Recognizing a strand edge and its loops on a histidine phosphatase family protein

An exposed strand edge offers backbone groups that need hydrogen-bond partners, while the loops around it mix greasy side chains with charged ones that must give up water to be bound. A minibinder has to accommodate all of these in one pose. Here the target is a histidine phosphatase family protein from Actinomycetota, and the binder has 94 residues. All structures are computed, and every verdict on binding comes from a prediction of the interface, not a measurement.

Target: MTTLILLRHGRTDFNVSGRLQGSLDVPLGAAGRDQARAAARHLRVSYGTPNLLLTSPLLRAWDTAREIGSAVGAEAIADARLTQRSYGVWEGLTWDEVRERWPEQYAARMRGADPAIDGWGRSEVVAQRVADCLAEACRGARLVTVVSHGSAIMLGALRLLGLPASSTVLGKLPHGHWNVMTRSATGAWSLERYAIDPSAARLPRGVETQDVD

Starting binder: MNLKVEFQSEEHVQQVARGIGRQLREEAKGPMEEAREHRLRVFDSEGRVLERETYVLSTGRVTSRLERSRSRSSRSSRRSRSFRLVVIERALGR

Backbone model:
């Protein structure tokens, strides 16, 4: 049986300012570094040293993984399959700017559909590449820790559970939180714990605005 | 679907439970060979049942019933630091 930790990177300044990130290489913010350190301490105490610590190569995830690696005694290794869904031409914009310039595509996205815009990372493609990475990483391991992004983690987890990318069973994790999944000896995936908070106080999300990550 | 998931927040367990309900209603829009029952139970850290919800699905039809514990908001129950959602699916013969 393999234990898989799926952790969402800490907050960035774009999360605070409400600007879409996707494939943009926005660095981890100060609050996000605090979240990464809290997660690192909790993971060290609760799970110890993983056989493998994988991360998205994007800075916000990479820096989160470096904090974790230092605490748990593992080297962070980047894998491009763990990057966030590309937001295409919407990257760097606010949702208000998107709604103004692409009202119909914005409405489609708010309903959960893949909008017809240049460069958009299709949900099925993201789910497949993340799930493939996770399944590969867990072969022959007892503990794997993965640092990635909101959409990537959600879509990858849904795929491992055999649910369609459009499924509403799971949502996006808060920043710095993680899911715990297991893979049985026969290869069956289970979700064991959802949205573990490493701290006593939950940090504010952009909950007053739509999720931009 | 069959799930057994631990949560640290009642908000998150309710989020997932609502998402399951939406998923099941979408599934019932398609053809089903037989009726299916999904029983959802939410437990606190002491094993007390805070909530029970049952869905019965067949092609084009969903029936659901929700029952919540009256004591879940008491001071003693607010000390719960974890919640468990258990979902059990079974086929109902025709």
């Amino acid at each position: 049986m393999t234990t898989l930790i799926l952790l969402r990177h800490g907050r960035t300044d774009f999360n605070v300012s409400g600007r879409l990130q996707g494939s943009l290489d926005v660095p981890l913010g100060a609050a996000g570094r605090d979240q990464a350190r809290a997660a690192a301490r909790h993971l060290r105490v609760s799970y110890g040293t993983p056989n493998l610590l994988l991360t998205s190569p994007l800075l916000r995830a990479w820096d989160t993984a470096r904090e974790i690696g230092s605490a748990v005694g593992a080297e962070a290794i980047a894998d491009a399959r763990l990057t966030q869904r590309s937001y295409g031409v919407w990257e760097g914009l606010t949702w208000d700017e998107v709604r103004e310039r692409w009202p119909e595509q914005y409405a489609a996205r708010m309903r959960g559909a893949d909008p017809a815009i240049d460069g958009w990372g299709r949900s099925e493609v993201v789910a497949q590449r993340v799930a493939d990475c996770l399944a590969e990483a867990c072969r022959g391991a007892r503990l794997v820790t993965v640092v990635s992004h909101g959409s990537a983690i959600m879509l990858g987890a849904l795929r491992l559970l055999g649910l369609p990318a459009s499924s509403t069973v799971l949502g996006k994790l808060p920043h710095g939180h993680w899911n715990v999944m297991t893979r049985s000896a026969t290869g069956a995936w289970s979700l064991e714990r959802y949205a573990i908070d490493p701290s006593a106080a939950r940090l504010p999300r952009g909950v007053e605005t739509q999720d931009v990550d | 679907m069959n799930l057994k998931v631990e949560f640290q927040s009642e908000e998150h367990v309710q989020q997932v439970a609502r998402g399951i309900g939406r998923q099941l209603r979408e599934e019932a829009k398609g053809p089903m060979e037989e009726a299916r029952e999904h029983r959802l139970r939410v437990f606190d850290s002491e094993g007390r049942v805070l909530e029970r919800e049952t869905y019965v699905l067949s092609t084009g039809r969903v029936t659901s019933r929700l029952e919540r514990s009256r004591s879940r908001s008491s001071r003693s129950s607010r000390r719960s630091r974890s919640f468990r959602l258990v979902v059990i699916e079974r086929a109902l013969g025709r």

The binder's first strand pairs through E6 with the backbone of target E192 and Y194, and the loop residue Q8 follows. Its first helix runs across target Y194 toward the loop holding S167, T168 and V169. Each variant is compared with the baseline, the best design so far.

The way I see it, Q15R+V49L+I88T is a large predicted loss for binding. Binder Q15 hydrogen-bonds to target Y194 in the baseline, while V49 and I88 make no lasting contact. The variant cannot be placed reliably, and the mutations cannot be judged separately.

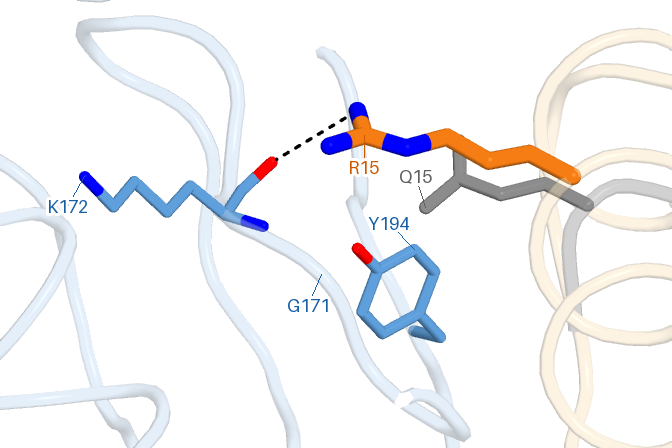
Q15R near target G171, K172 and Y194, with the old side chain gray, the new one orange and target residues blue. Only one of the repeated predictions is pictured each time, with dashes for its possible hydrogen bonds; the description keeps to bonds found in a majority of the models.

Put simply, V5W+V16L is predicted to make this binder stick much less tightly. Binder V5 rests against target L191 and R193, and V16 against Y194. No dependable pose emerges; tryptophan may be too bulky for the strand interface, though leucine could share the blame.

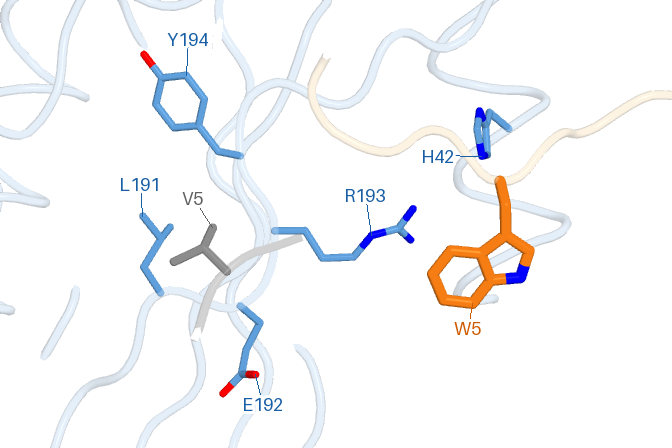
V5W overlaid on the earlier pose, near target L191, R193 and Y194.

With T54I, binding is expected to fall far below the baseline. Binder T54 lies in the third strand without a persistent target contact, so contacts do not explain why the pose becomes uncertain. An effect on the binder's fold is possible.

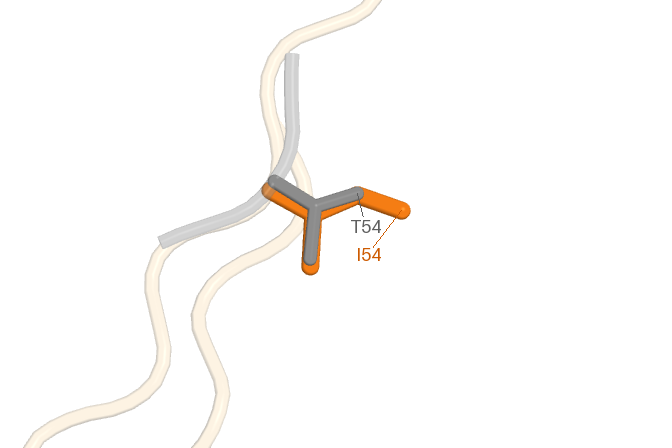
T54I, with no target residue close enough to draw.

E6D+Q8N+V16A is a heavy loss for modelled binding. All three side chains shorten: binder E6 had a salt bridge to target R193, Q8 lay against I196 and hydrogen-bonded to the D197 backbone, and V16 met Y194. Reduced reach could explain why no clear pose remains.

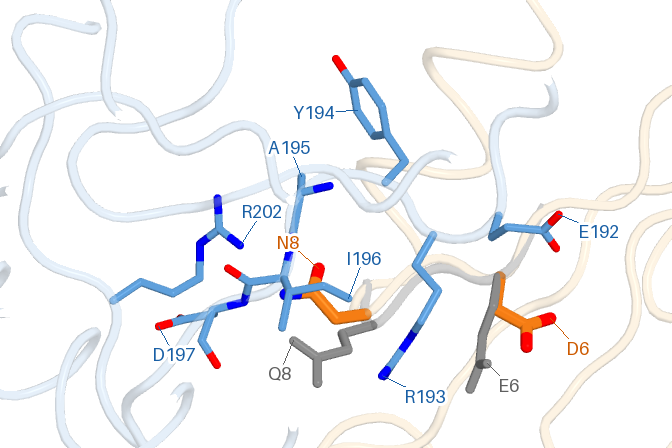
E6D and Q8N overlaid on the earlier pose, along target E192 to D197.

E11Q makes the binder stick more tightly in the prediction. Binder E11, in the first helix, has no regular partner, and glutamine only brushes target R205. Removing an unpaired charge may help, but so faint a contact explains little. This variant becomes the baseline.

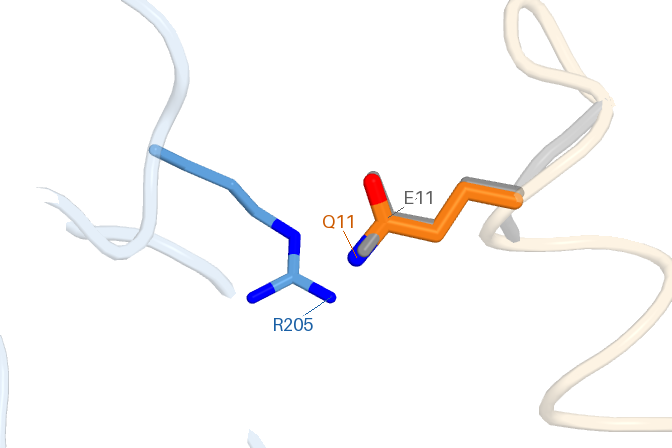
E11Q beside target R205.

Once Q8R+Q11S+R22E is considered, binding is expected to decrease sharply. The mutations alter binder Q8 at target I196 and D197, shorten the residue near R205, and reverse the charge of binder R22, which leans on target T168. The pose is unresolved, and the cause could lie at any of them.

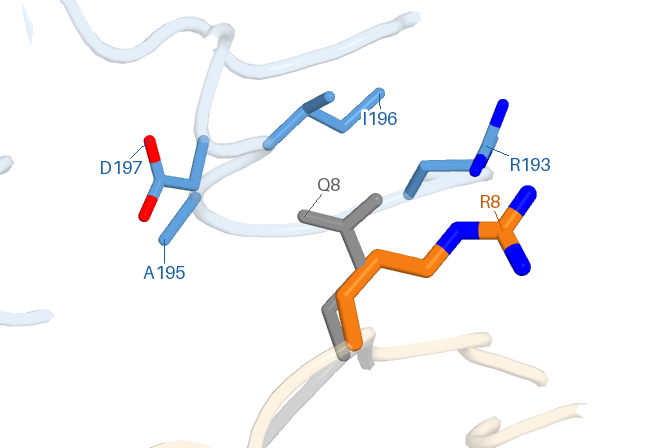
Q8R overlaid on the earlier pose, near target I196 and D197.

I read Q8H+G19K+Q23N as a major predicted loss. Besides changing Q8, it affects the helix where the backbones of binder G19 and Q23 hydrogen-bond to target T168, and Q23 also bonds to S167. Lysine may crowd an approach that glycine allows, but without a trustworthy pose this remains conjecture.

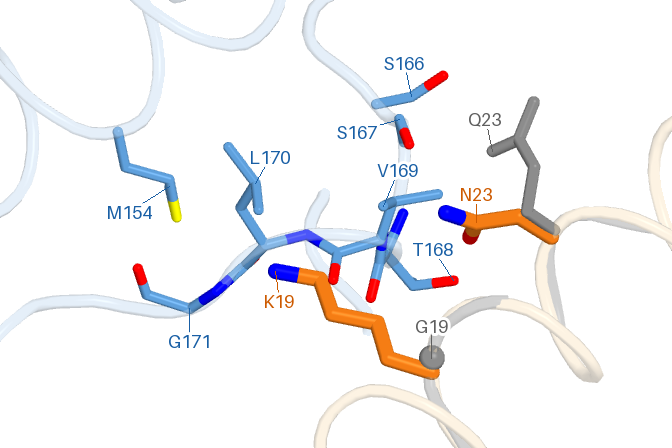
Q23N and G19K overlaid on the earlier pose, near target S167, T168 and V169.

In short, S9R+H12D is predicted to tighten binding. Binder S9 has no stable partner, whereas arginine reaches from this loop to form a salt bridge with target D197 and a hydrogen bond to the A195 backbone. Binder D12 keeps the histidine's contact with target Y194 but gives up P174 and A195. The new charge pair plausibly outweighs that loss, although neither mutation is tested alone. Both enter the baseline.

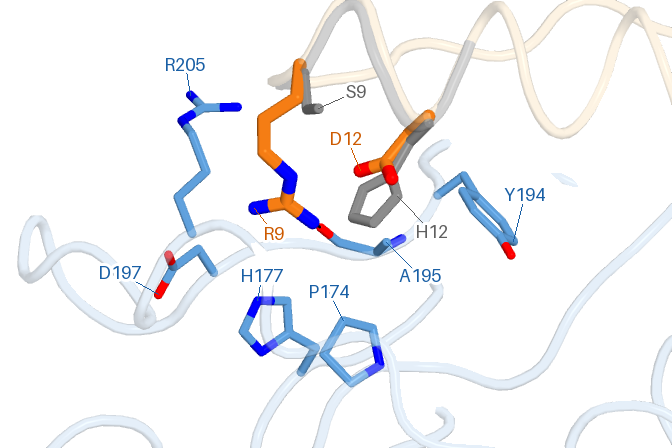
H12D and S9R near target P174, Y194, A195 and D197.

With L3V, binding is expected to drop steeply. Binder L3, in the first strand, only grazes target V169, and valine loses that touch. The changes spread: binder M1 leaves V169, G19 loses its bond to target T168, R22 trades packing against T168 for a hydrogen bond, and Q23 meets target L163. Leucine may therefore help position its neighbors.

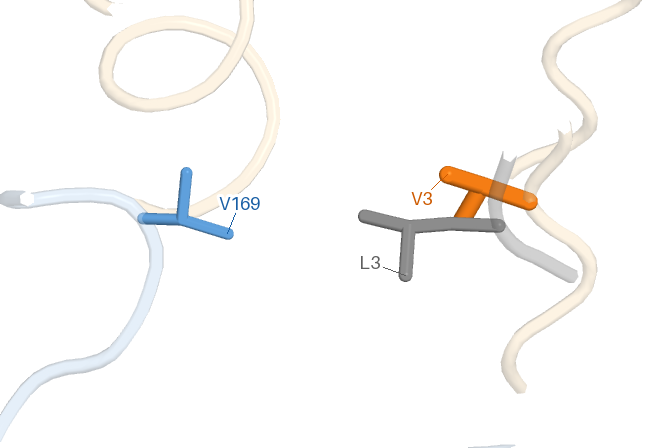
L3V beside target V169.

F7L+Q15H+I20M amounts to a large loss in computed binding. Binder F7 and Q15 both engage target Y194, and I20 covers V169. Losing an aromatic ring and reshaping a hydrophobic contact could each be costly, but the variant yields no reliable pose to show which matters.

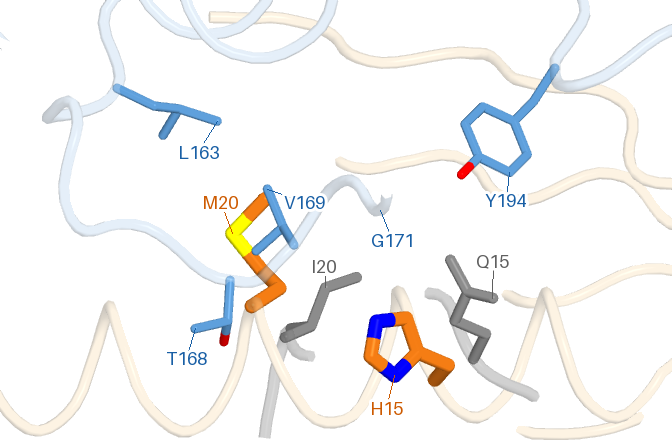
Q15H and I20M near target T168, V169 and Y194.

Put plainly, Q8N+Q11N+Q15N should make the binder stick far less tightly, by prediction. Each amide is one methylene shorter. Binder N8 merely skims target R193, Y194 and I196, without the bond to D197, and N11 and N15 lose their partners. Binder E6 gains packing against target R193, but R9 loses its bond to A195. The chemistry is conserved, so reach seems the likely problem.

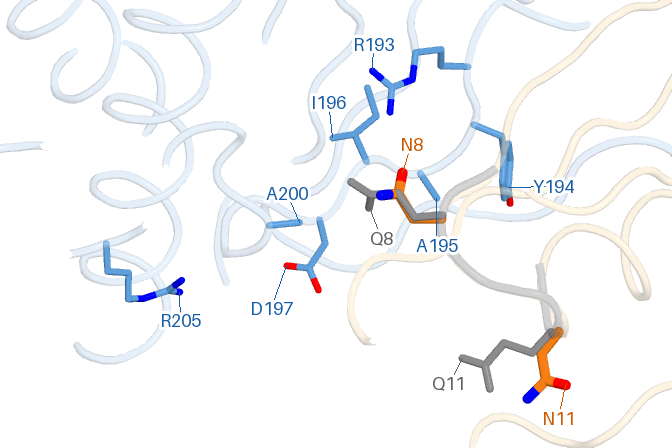
Q8N and Q11N near target Y194, I196, D197 and R205.

For E6M+F7Y+Q8R, binding is expected to decrease greatly. This rewrites the stretch of binder that follows the target strand, removing the charge facing R193, adding a hydroxyl near Y194 and replacing the amide at D197. No convincing pose survives to apportion the damage.

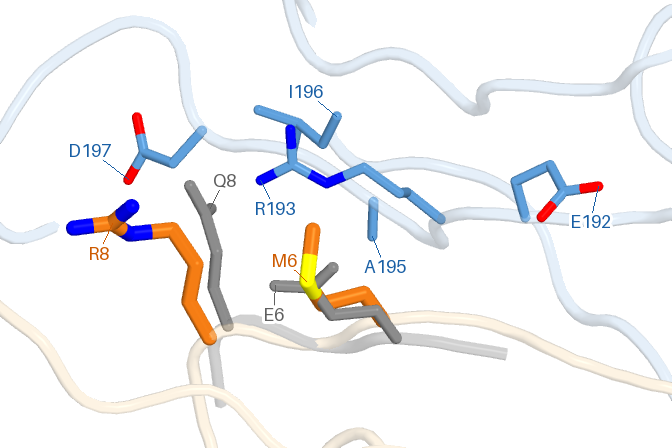
E6M and Q8R overlaid on the earlier pose, near target R193, I196 and D197.

As I see it, Q11E+Q23H+R52E is a predicted gain. The restored binder E11 forms a salt bridge with target R205. Binder H23 retains the hydrogen bonds to target S167 and T168 and the contact with V169, and now also lies against P164; E52, like the arginine before it, has no steady partner. Binder R9 exchanges its bond to target A195 for one to the L203 backbone and settles against R202. Glutamate may suit position 11 better now that R9 engages this loop, but the credit cannot be divided. All three join the baseline.

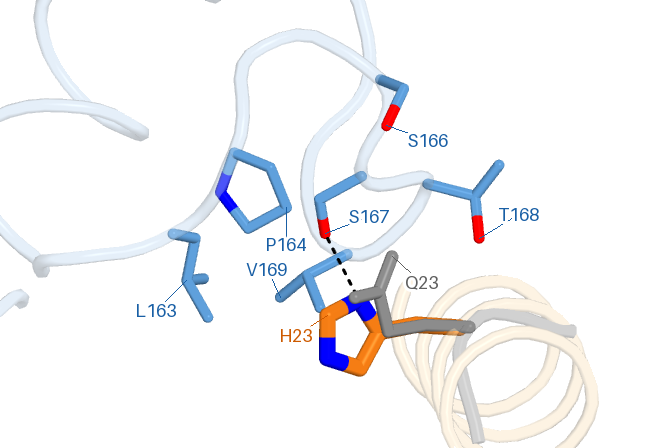
Q23H near target P164, S167, T168 and V169.

Q15E+R22K leaves the binder predicted to stick about as before. Binder E15 loses the hydrogen bond to target Y194, only brushing it and G171, while K22 rests on T168 as arginine does. That bond appears dispensable here. The baseline is unchanged.

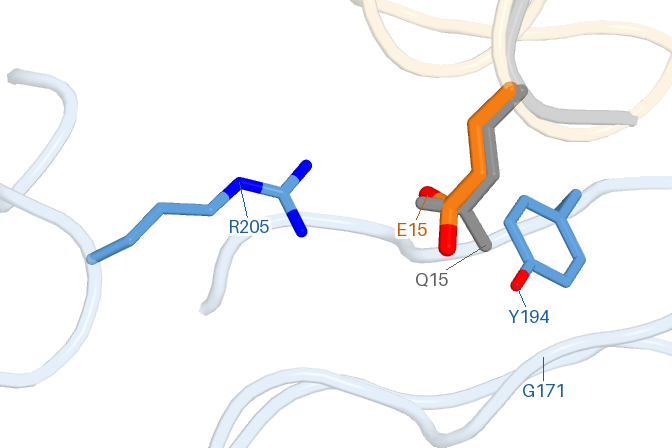
Q15E near target G171, Y194 and R205.

With E6K, binding is expected to stay level with the baseline. The salt bridge to target R193 gives way to neighboring positive charges, yet the backbone bonds to E192 and Y194 persist. Strand pairing seems to matter more than the charge. The baseline keeps E6.

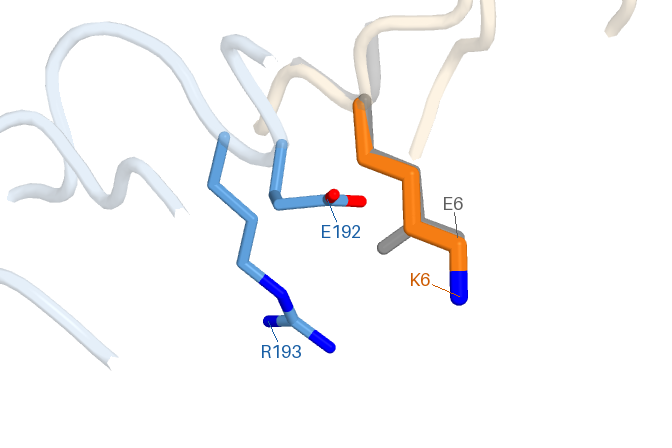
E6K beside target E192 and R193.

To my eye, V5I is a non-event for predicted binding. Isoleucine preserves the contacts with target L191 and R193 and adds Y194. A slightly larger branched side chain apparently fits without benefit, and V5 stays.

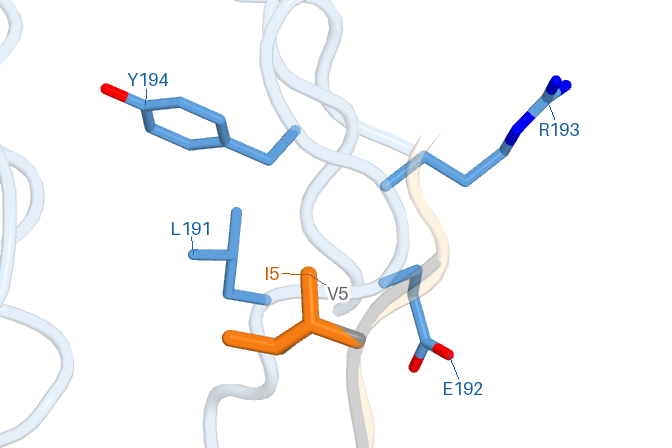
V5I near target L191, R193 and Y194.

Quite simply, Q8R is predicted to loosen binding greatly. Binder Q8 lies against target I196 and bonds to the D197 backbone, and in this baseline its own backbone also bonds to R202. Arginine alone is enough to leave the pose undetermined, suggesting that the niche suits a neutral amide of glutamine's length. It could also account for the earlier losses that include Q8R.

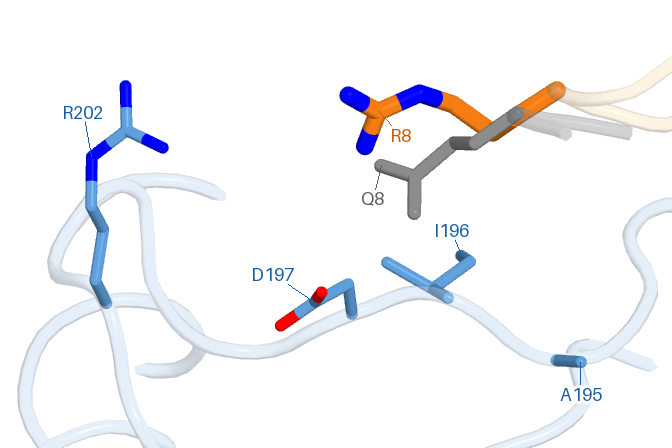
Q8R near target I196, D197 and R202.

Once Q15S+V16M is considered, binding is expected to remain about level. Binder S15 loses contact with target Y194, while M16 still lies against it. The hydrogen bond again looks optional, and position 16 accepts a longer, flexible side chain. The baseline stands.

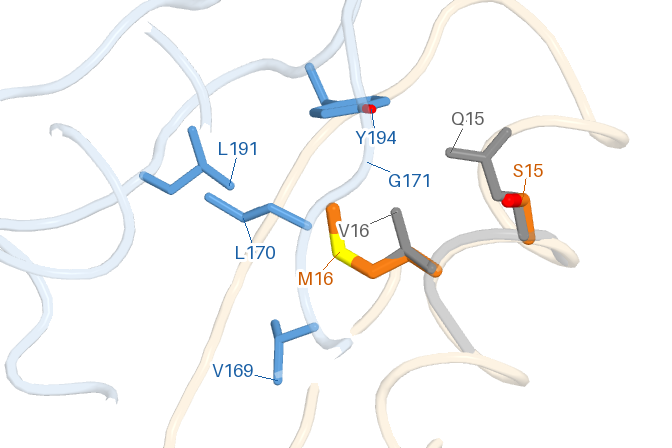
V16M and Q15S near target V169, G171 and Y194.

The best design carries S9R+H12D+Q23H+R52E, with position 11 back at glutamate. Its modelled interface is confident and its predicted binding far better than at the start. Binder E11 and D12 both form salt bridges with target R205, perhaps offsetting the like charge of binder R9 nearby.

Final binder: MNLKVEFQREEDVQQVARGIGRHLREEAKGPMEEAREHRLRVFDSEGRVLEEETYVLSTGRVTSRLERSRSRSSRSSRRSRSFRLVVIERALGR

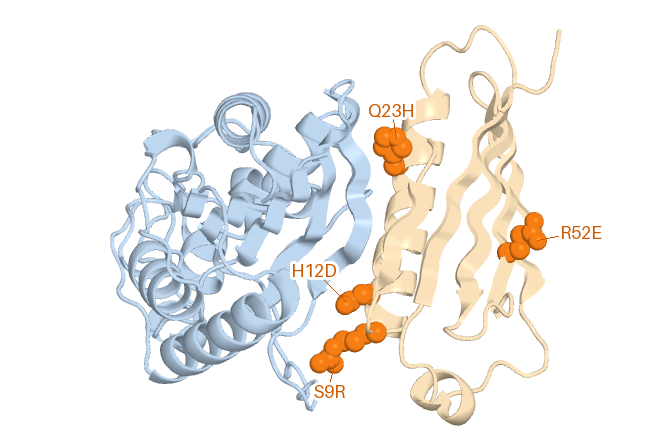
The final complex, with the target pale blue, the binder pale orange and side chains that differ from the start as orange spheres.

The predictions favor a binder that pairs its backbone with target E192 and Y194, with either charge tolerated at binder position 6. They favor glutamine at 8, where every variant with a replacement fares badly, and leucine at 3. Hydrophobic binder residues cover the target: valine or isoleucine at 5 against L191, F7 and valine or methionine at 16 against Y194, and I20 against V169. As a group, binder R9 facing target D197, acids at 11 and 12 facing R205, and G19 and H23 along the S167 loop are favored, while positions 15 and 22 allow some latitude. The changes to avoid are arginine at 8, valine at 3 and isoleucine at the distant position 54; great bulk at 5 or 19 and shortened amides are suspect, though seen only in combination.